Interviewer: How does a nanobody hold a site that mixes greasy side chains with charges and exposed backbone? The target is an ATP-binding protein from Desulfovibrio, possibly just one domain of it.

Target: MAVIFVCGVHGAGKTTFCQKLAKGLNVPHFSASALIKEKSAQAISDEAGDKRVKNIDDNQTLLIAAVREKAALHAKIILDGHTTIIDNSGCYQRLPETVFRDLGITAMVLLEVPAPEIVRRLSLRDGTAPNANFIAAHQAVEKEHARHLADAIKVQLYNLDGSKEGLLDILGKL

Starting nanobody, numbered sequentially rather than by an antibody scheme: QVQLVESGGGLVQAEGSLRLSCLVSGDVLNVEEEGWYRQAPGKQREFVARIRYYYGASYADSVRGRFTISKDNSKKTLYLQMGSLQPEDTAVYYCRLDSYDEYWGQGTQVTVSS

Modelled complex:
Amino acid sequence: MAVIFVCGVHGAGKTTFCQKLAKGLNVPHFSASALIKEKSAQAISDEAGDKRVKNIDDNQTLLIAAVREKAALHAKIILDGHTTIIDNSGCYQRLPETVFRDLGITAMVLLEVPAPEIVRRLSLRDGTAPNANFIAAHQAVEKEHARHLADAIKVQLYNLDGSKEGLLDILGKL
Amino acid sequence: QVQLVESGGGLVQAEGSLRLSCLVSGDVLNVEEEGWYRQAPGKQREFVARIRYYYGASYADSVRGRFTISKDNSKKTLYLQMGSLQPEDTAVYYCRLDSYDEYWGQGTQVTVSS
Repeated sequence: MAVIFVCGVHGAGKTTFCQKLAKGLNVPHFSASALIKEKSAQAISDEAGDKRVKNIDDNQTLLIAAVREKAALHAKIILDGHTTIIDNSGCYQRLPETVFRDLGITAMVLLEVPAPEIVRRLSLRDGTAPNANFIAAHQAVEKEHARHLADAIKVQLYNLDGSKEGLLDILGKL
Repeated sequence: QVQLVESGGGLVQAEGSLRLSCLVSGDVLNVEEEGWYRQAPGKQREFVARIRYYYGASYADSVRGRFTISKDNSKKTLYLQMGSLQPEDTAVYYCRLDSYDEYWGQGTQVTVSS
């Protein structure tokens, strides 16, 4: 069983990349945020609207449970997400090593795209220009933490800043 | 448990001003949007203003130039400064936070008299 974690900031092209990777590997792709939303909605339905399951610690527990369910059904999955997320105090929170260890991550892929290109993509999609400085700062923190996590949990980090040659063969053999 | 509590509504004369506040109790991760929506009697809830991470503030056309949204992160409080109020702005105003799930406040009434 292999869990390939794909990270990168909003606008880096994670969805398109994961769809192509999943098709090339003939494996399913899941979004971490979508899995959390699905599990949270199921818990609310089960408990008649109890919202307590939605706090920070519960979301990570929900994600781990959801991924374990998918991993029981599939030999390999692609999971996209962030290694850092913004909280309601405006701070980047670095997700802890234990979460990634408990997810069973076997390889990590980091999508890097120059901030001006991310601005261009998001401006075209959304009709308004995002702040390039926020994007660049988030991408730097995401990269730093992805590198840290890969080292800490002893998995390979593939940094994609222009080329993905051989990546399908490498990830296929996991 | 996360709760959103609006305050600052009330009765105001046309061309007047109000400032709405929304206090978020609790910690929320993966914040994608914080915003204000409103619902007039017999109408559907409509977008007023929002702050999205990366993009800053955006506004409905009907309030652009008259309303200003802002956030005090240290107080976990979202604000809506409403100026040049008109009777058409009369509604219940709701605070919204979008993350892994949606959170809504219970609303605060704004009534603009002519």

Designer: It has to cover the nonpolar patches while giving buried polar groups partners. All structures and binding effects here are predictions, not measurements.

Interviewer: The binder's Tyr53, in CDR2, lies against target Ile86 and hydrogen-bonds to Tyr92. Would Y53V help or hurt?

Designer: Hurt, by prediction, and no reliable pose emerges. Valine lacks tyrosine's reach and hydroxyl, which probably matters in this setting.

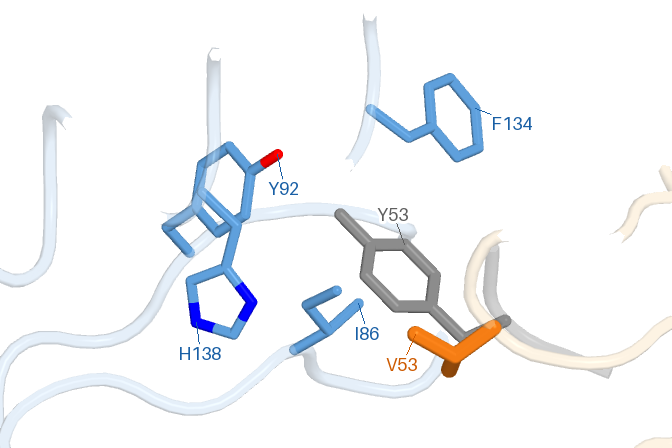
Y53V near target Ile86 and Tyr92, with the old side chain gray, the new one orange and target residues blue. The close-ups each come from a single predicted structure, whose polar contacts are dashed; the text goes by what most predictions agree on, which may be fewer bonds.

Interviewer: Its neighbor Tyr54 sits among target His10, Phe134, Ile135 and His138, hydrogen-bonding to the last. Does Y53M+Y54F make the binder stick better?

Designer: No, predicted binding is far worse, with no dependable placement. Both hydroxyls disappear, but their effects can't be separated.

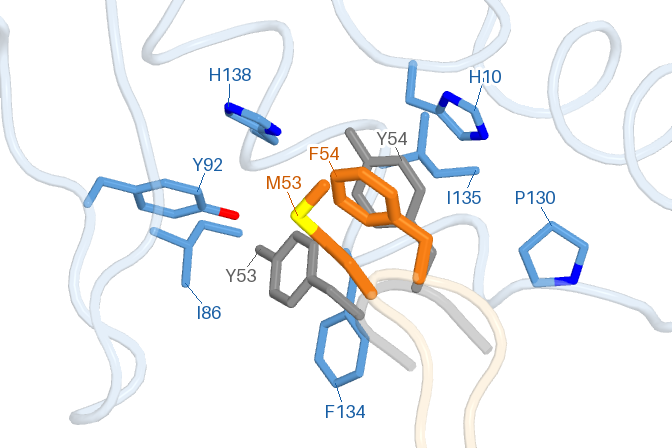
Y53M+Y54F near target Ile86, Tyr92, Phe134 and His138.

Interviewer: Arg52, also in CDR2, has no lasting contact with the target. Would R52M tighten or loosen the grip?

Designer: Loosen it greatly, the prediction says, leaving the pose uncertain. The contacts don't explain that; perhaps the loop needs a polar residue here.

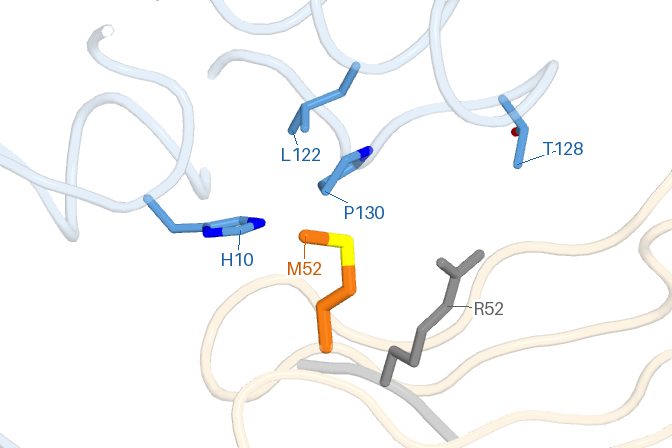
R52M near target His10, Leu122, Thr128 and Pro130.

Interviewer: In CDR1, Val28 makes backbone bonds with target Asn88, and Leu29 nestles against target Ile56, Ile85, Asp87 and Gln93. What about V28I+L29D+Y53V?

Designer: It is expected to hurt, and the mutant finds no convincing position. Aspartate seems ill suited to isoleucines and another acid, though Y53V alone already scores as a setback.

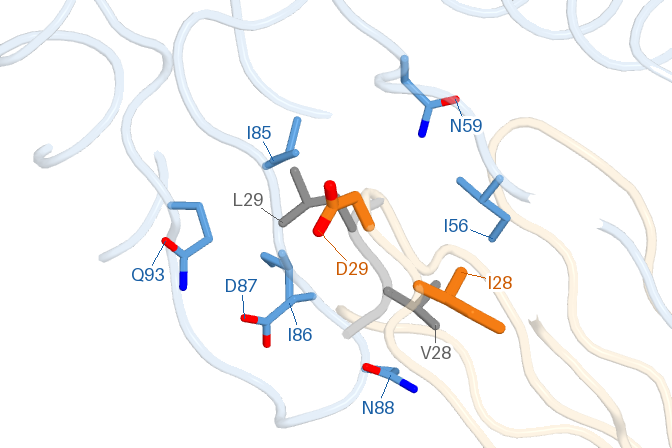
V28I and L29D near target Ile56, Ile85, Asp87 and Asn88.

Interviewer: Asp101, in CDR3, forms a salt bridge with target Lys54. Does D101R improve binding?

Designer: Yes, in the model, and this becomes the running best. The bridge goes, and Arg101 rests on target Ile44. Its long side chain may reach surface that aspartate cannot, while an exposed salt bridge is often worth little.

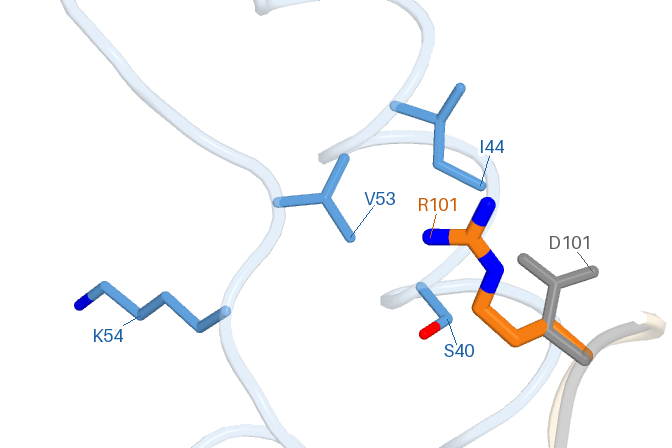
D101R near target Ser40, Ile44 and Lys54.

Interviewer: CDR2's Tyr55 covers target Leu122 and Thr128 through Pro130, and hydrogen-bonds to Asp126. The binder's Ala57 has no steady partner, and Arg101 touches target Ile44. Tighter or looser with Y55I+A57P+R101K?

Designer: Much looser, as computed, with no trustworthy pose. Isoleucine and proline both restrict the backbone and might distort CDR2, but no change is isolated.

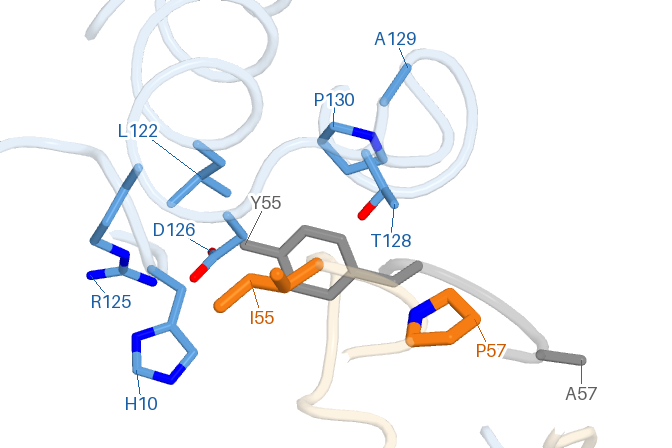
Y55I and A57P near target Leu122, Asp126, Thr128 and Pro130.

Interviewer: CDR1's Asn30 touches target Ile85 and pairs backbones with Ile86. Would N30D+Y53V+Y55P, which also replaces those two CDR2 tyrosines, help or hurt?

Designer: Hurt badly, by prediction; the placement becomes unclear. A charge beside target Ile85 or a proline in the turn could be responsible.

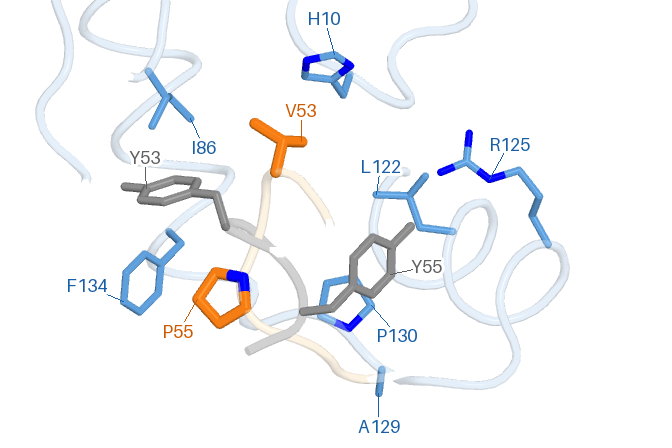
Y53V and Y55P near target Ile86, Leu122, Pro130 and Phe134.

Interviewer: CDR3's Tyr100 leans on target Ser33, Ile36 and Asn59, while the binder's Leu29 still meets the isoleucines. Does L29Y+Y100D stick better?

Designer: No, modelled binding is much worse, without a settled pose. Tyrosine may crowd leucine's space, and aspartate would cover target Ile36 poorly.

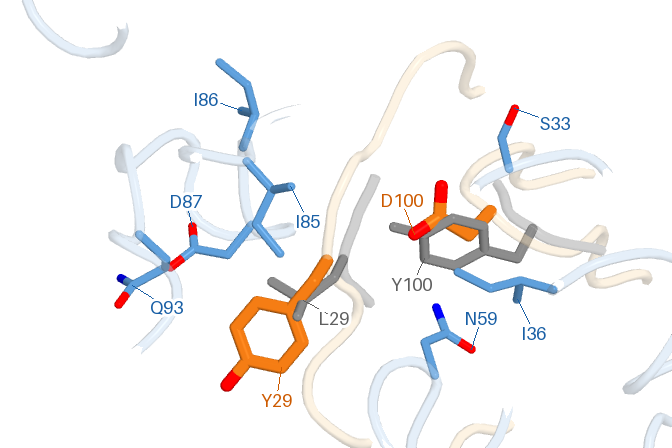
L29Y+Y100D near target Ile36, Asn59, Ile85 and Asp87.

Interviewer: CDR1's Gly26 bonds through its backbone to target Asn88, and the binder's Tyr54 still reaches target Phe134 and His138. What does G26H+Y54S do to the grip?

Designer: It is predicted to loosen it sharply, and no clear complex results. Serine probably leaves the ring's space empty, though losing glycine's flexibility could also matter.

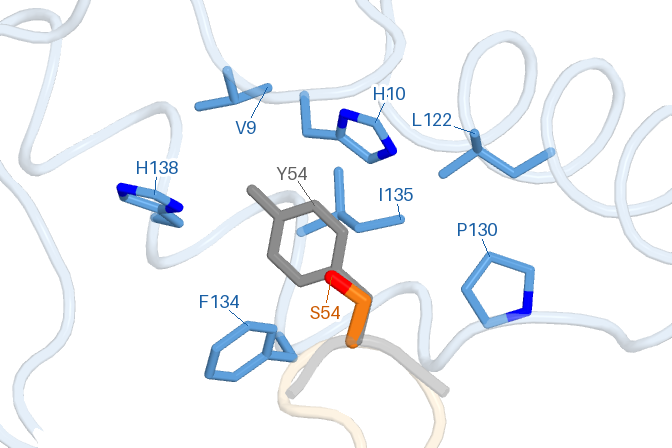
Y54S near target His10, Phe134, Ile135 and His138.

Interviewer: CDR1's Glu32 has a salt bridge to target Lys37. The binder's Tyr53 contacts target Ile86, Tyr92 and Phe134, and its Tyr55 bonds to target Asp126. Would E32K+Y53V+Y55G help or hurt?

Designer: Help, according to the prediction, so it becomes the running best. Lys32 hydrogen-bonds to target Ser33 despite the like charge of Lys37 nearby. Val53 keeps target Ile86, and Gly55 only grazes target Pro130. The binder's Arg101 leaves target Ile44, while its Arg52 now lies along target Arg125, another like charge, and forms a salt bridge with Asp126. Glycine may let CDR2 resettle in a way isoleucine and proline cannot, but the credit belongs to the combination.

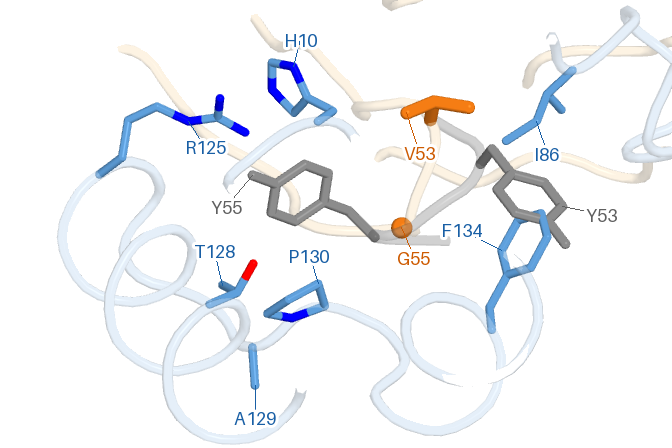
Y53V and Y55G near target Ile86, Arg125 and Pro130.

Interviewer: The binder's Tyr100 now hydrogen-bonds to target Gln60, as its Tyr54 does to His138. Does Y54F+Y100F improve binding?

Designer: No, it is computed to be far worse, with an unreliable pose. Only the hydroxyls are removed, so at least one appears important.

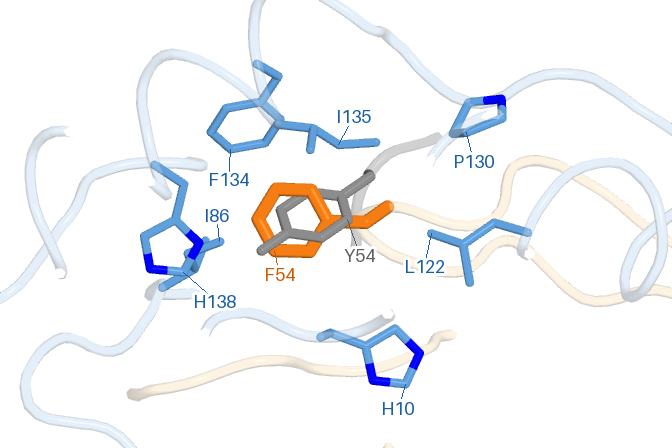
Y54F, laid onto the earlier design's pose, near target His10, Phe134 and His138.

Interviewer: The binder's Lys32, Tyr54 and Arg101 hydrogen-bond to target Ser33, His138 and Ser40, respectively. Would K32E+Y54T+R101T tighten or loosen things?

Designer: Loosen them a great deal, as modelled. Glu32 only brushes the target, and Thr101 has no stable contact. Thr54 keeps a backbone bond to target Asn131 and touches His10 and Leu122, but loses Phe134, Ile135 and His138. The missing ring is a plausible cause, though not the only one.

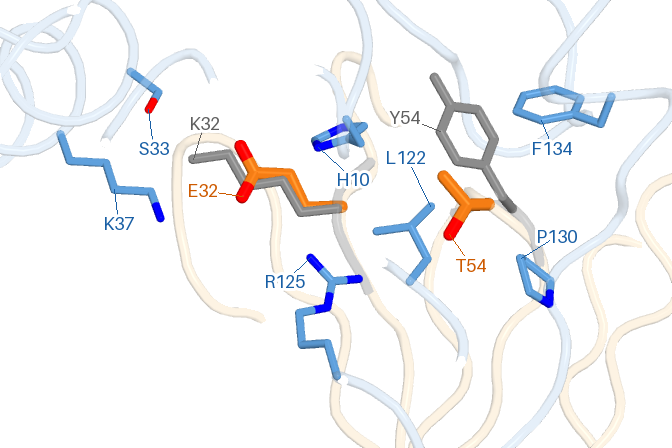
K32E and Y54T near target His10, Ser33, Lys37 and Phe134.

Interviewer: CDR1's Asp27 skims target Asn88, the binder's Lys32 bonds to target Ser33, and its Arg52 bridges to target Asp126. Help or hurt for D27T+K32E+R52N?

Designer: Neither, really, in the prediction, so the running best stands. Thr27 and Glu32 hardly engage, and the binder's Leu29 loses target Ile85. Asn52 hydrogen-bonds to target Asp126, suggesting that a neutral polar group can serve there.

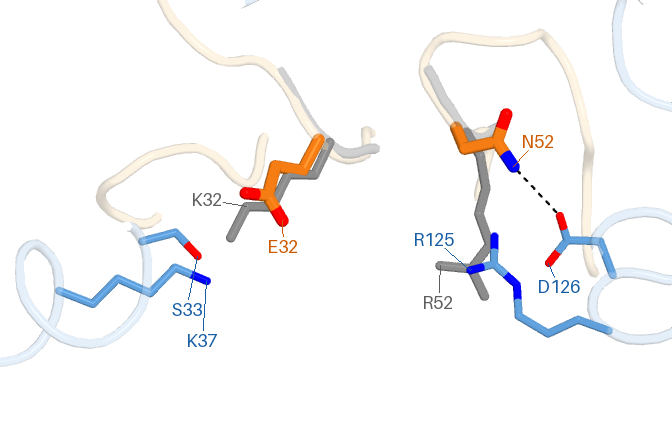
K32E and R52N near target Ser33, Lys37, Arg125 and Asp126.

Interviewer: CDR2's Gly56 lightly touches the target around Thr128. The binder's Asn30 still meets target Ile85 and Ile86, and its Tyr100 bonds to target Gln60. Does N30L+G56K+Y100F stick better?

Designer: No, expected binding falls steeply and the pose is unresolved. The Tyr100 hydroxyl is missing again, but lysine might also strain the turn, or leucine disturb the backbone pairing.

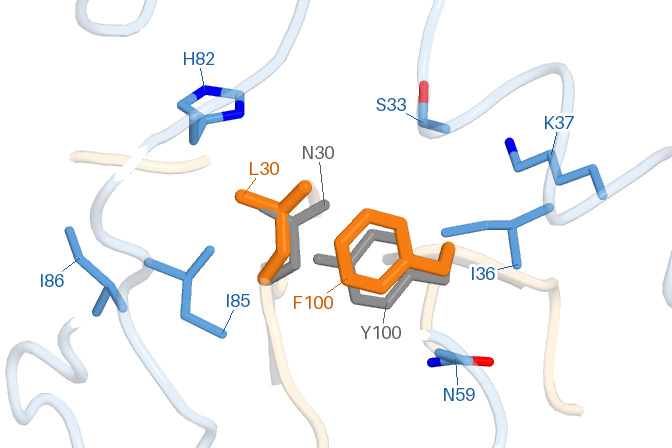
N30L and Y100F near target Ile36, Asn59, Ile85 and Ile86.

Interviewer: The binder's Ala57 now makes a backbone bond to target Thr128, and CDR3's Ser99 just grazes target Lys37. Tighter or looser with A57K+S99A?

Designer: Tighter, by prediction, and both changes are kept. Lys57 retains the backbone bond and Ala99 remains marginal, so their contacts don't account for the gain.

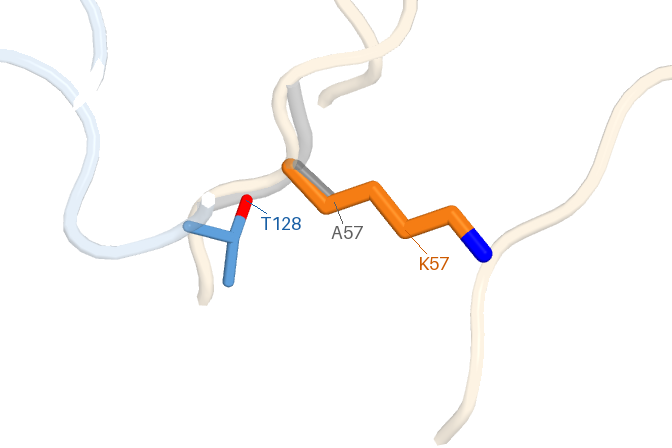
A57K near target Thr128.

Interviewer: Which design comes out best overall?

Designer: That one, carrying E32K+Y53V+Y55G+A57K+S99A+D101R. It is predicted to bind far better than the start, with a well-defined interface.

Final nanobody: QVQLVESGGGLVQAEGSLRLSCLVSGDVLNVKEEGWYRQAPGKQREFVARIRVYGGKSYADSVRGRFTISKDNSKKTLYLQMGSLQPEDTAVYYCRLDAYREYWGQGTQVTVSS

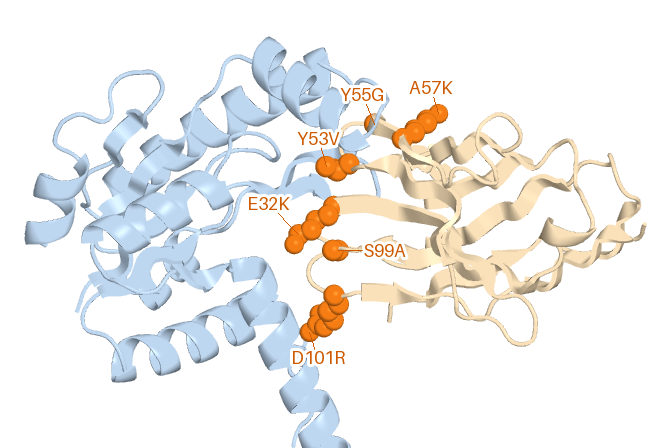
The final complex, with the target pale blue, the binder pale orange and side chains that differ from the start as orange spheres.

Interviewer: So what does this target want from a binder?

Designer: The predictions favor a CDR1 whose backbone, at Val28, Asn30 and Val31, pairs with target Ile86 and Asn88, with Leu29 beside target Ile85. They favor tyrosines at binder positions 54 and 100, each combining ring packing with a hydrogen bond, to target His138 and Gln60 respectively. Every mutant replacing either fares far worse, although always with other changes present.

They also favor arginine or asparagine at binder position 52, facing target Asp126, and arginine at 101, which ends up bonding to target Ser40 and Asn59. Valine at 53 is favored only alongside Gly55 and Lys32. The predictions argue against methionine at 52 and, less directly, against prolines in CDR2, acids beside the target's isoleucines, and stripping the hydroxyls from Tyr54 and Tyr100.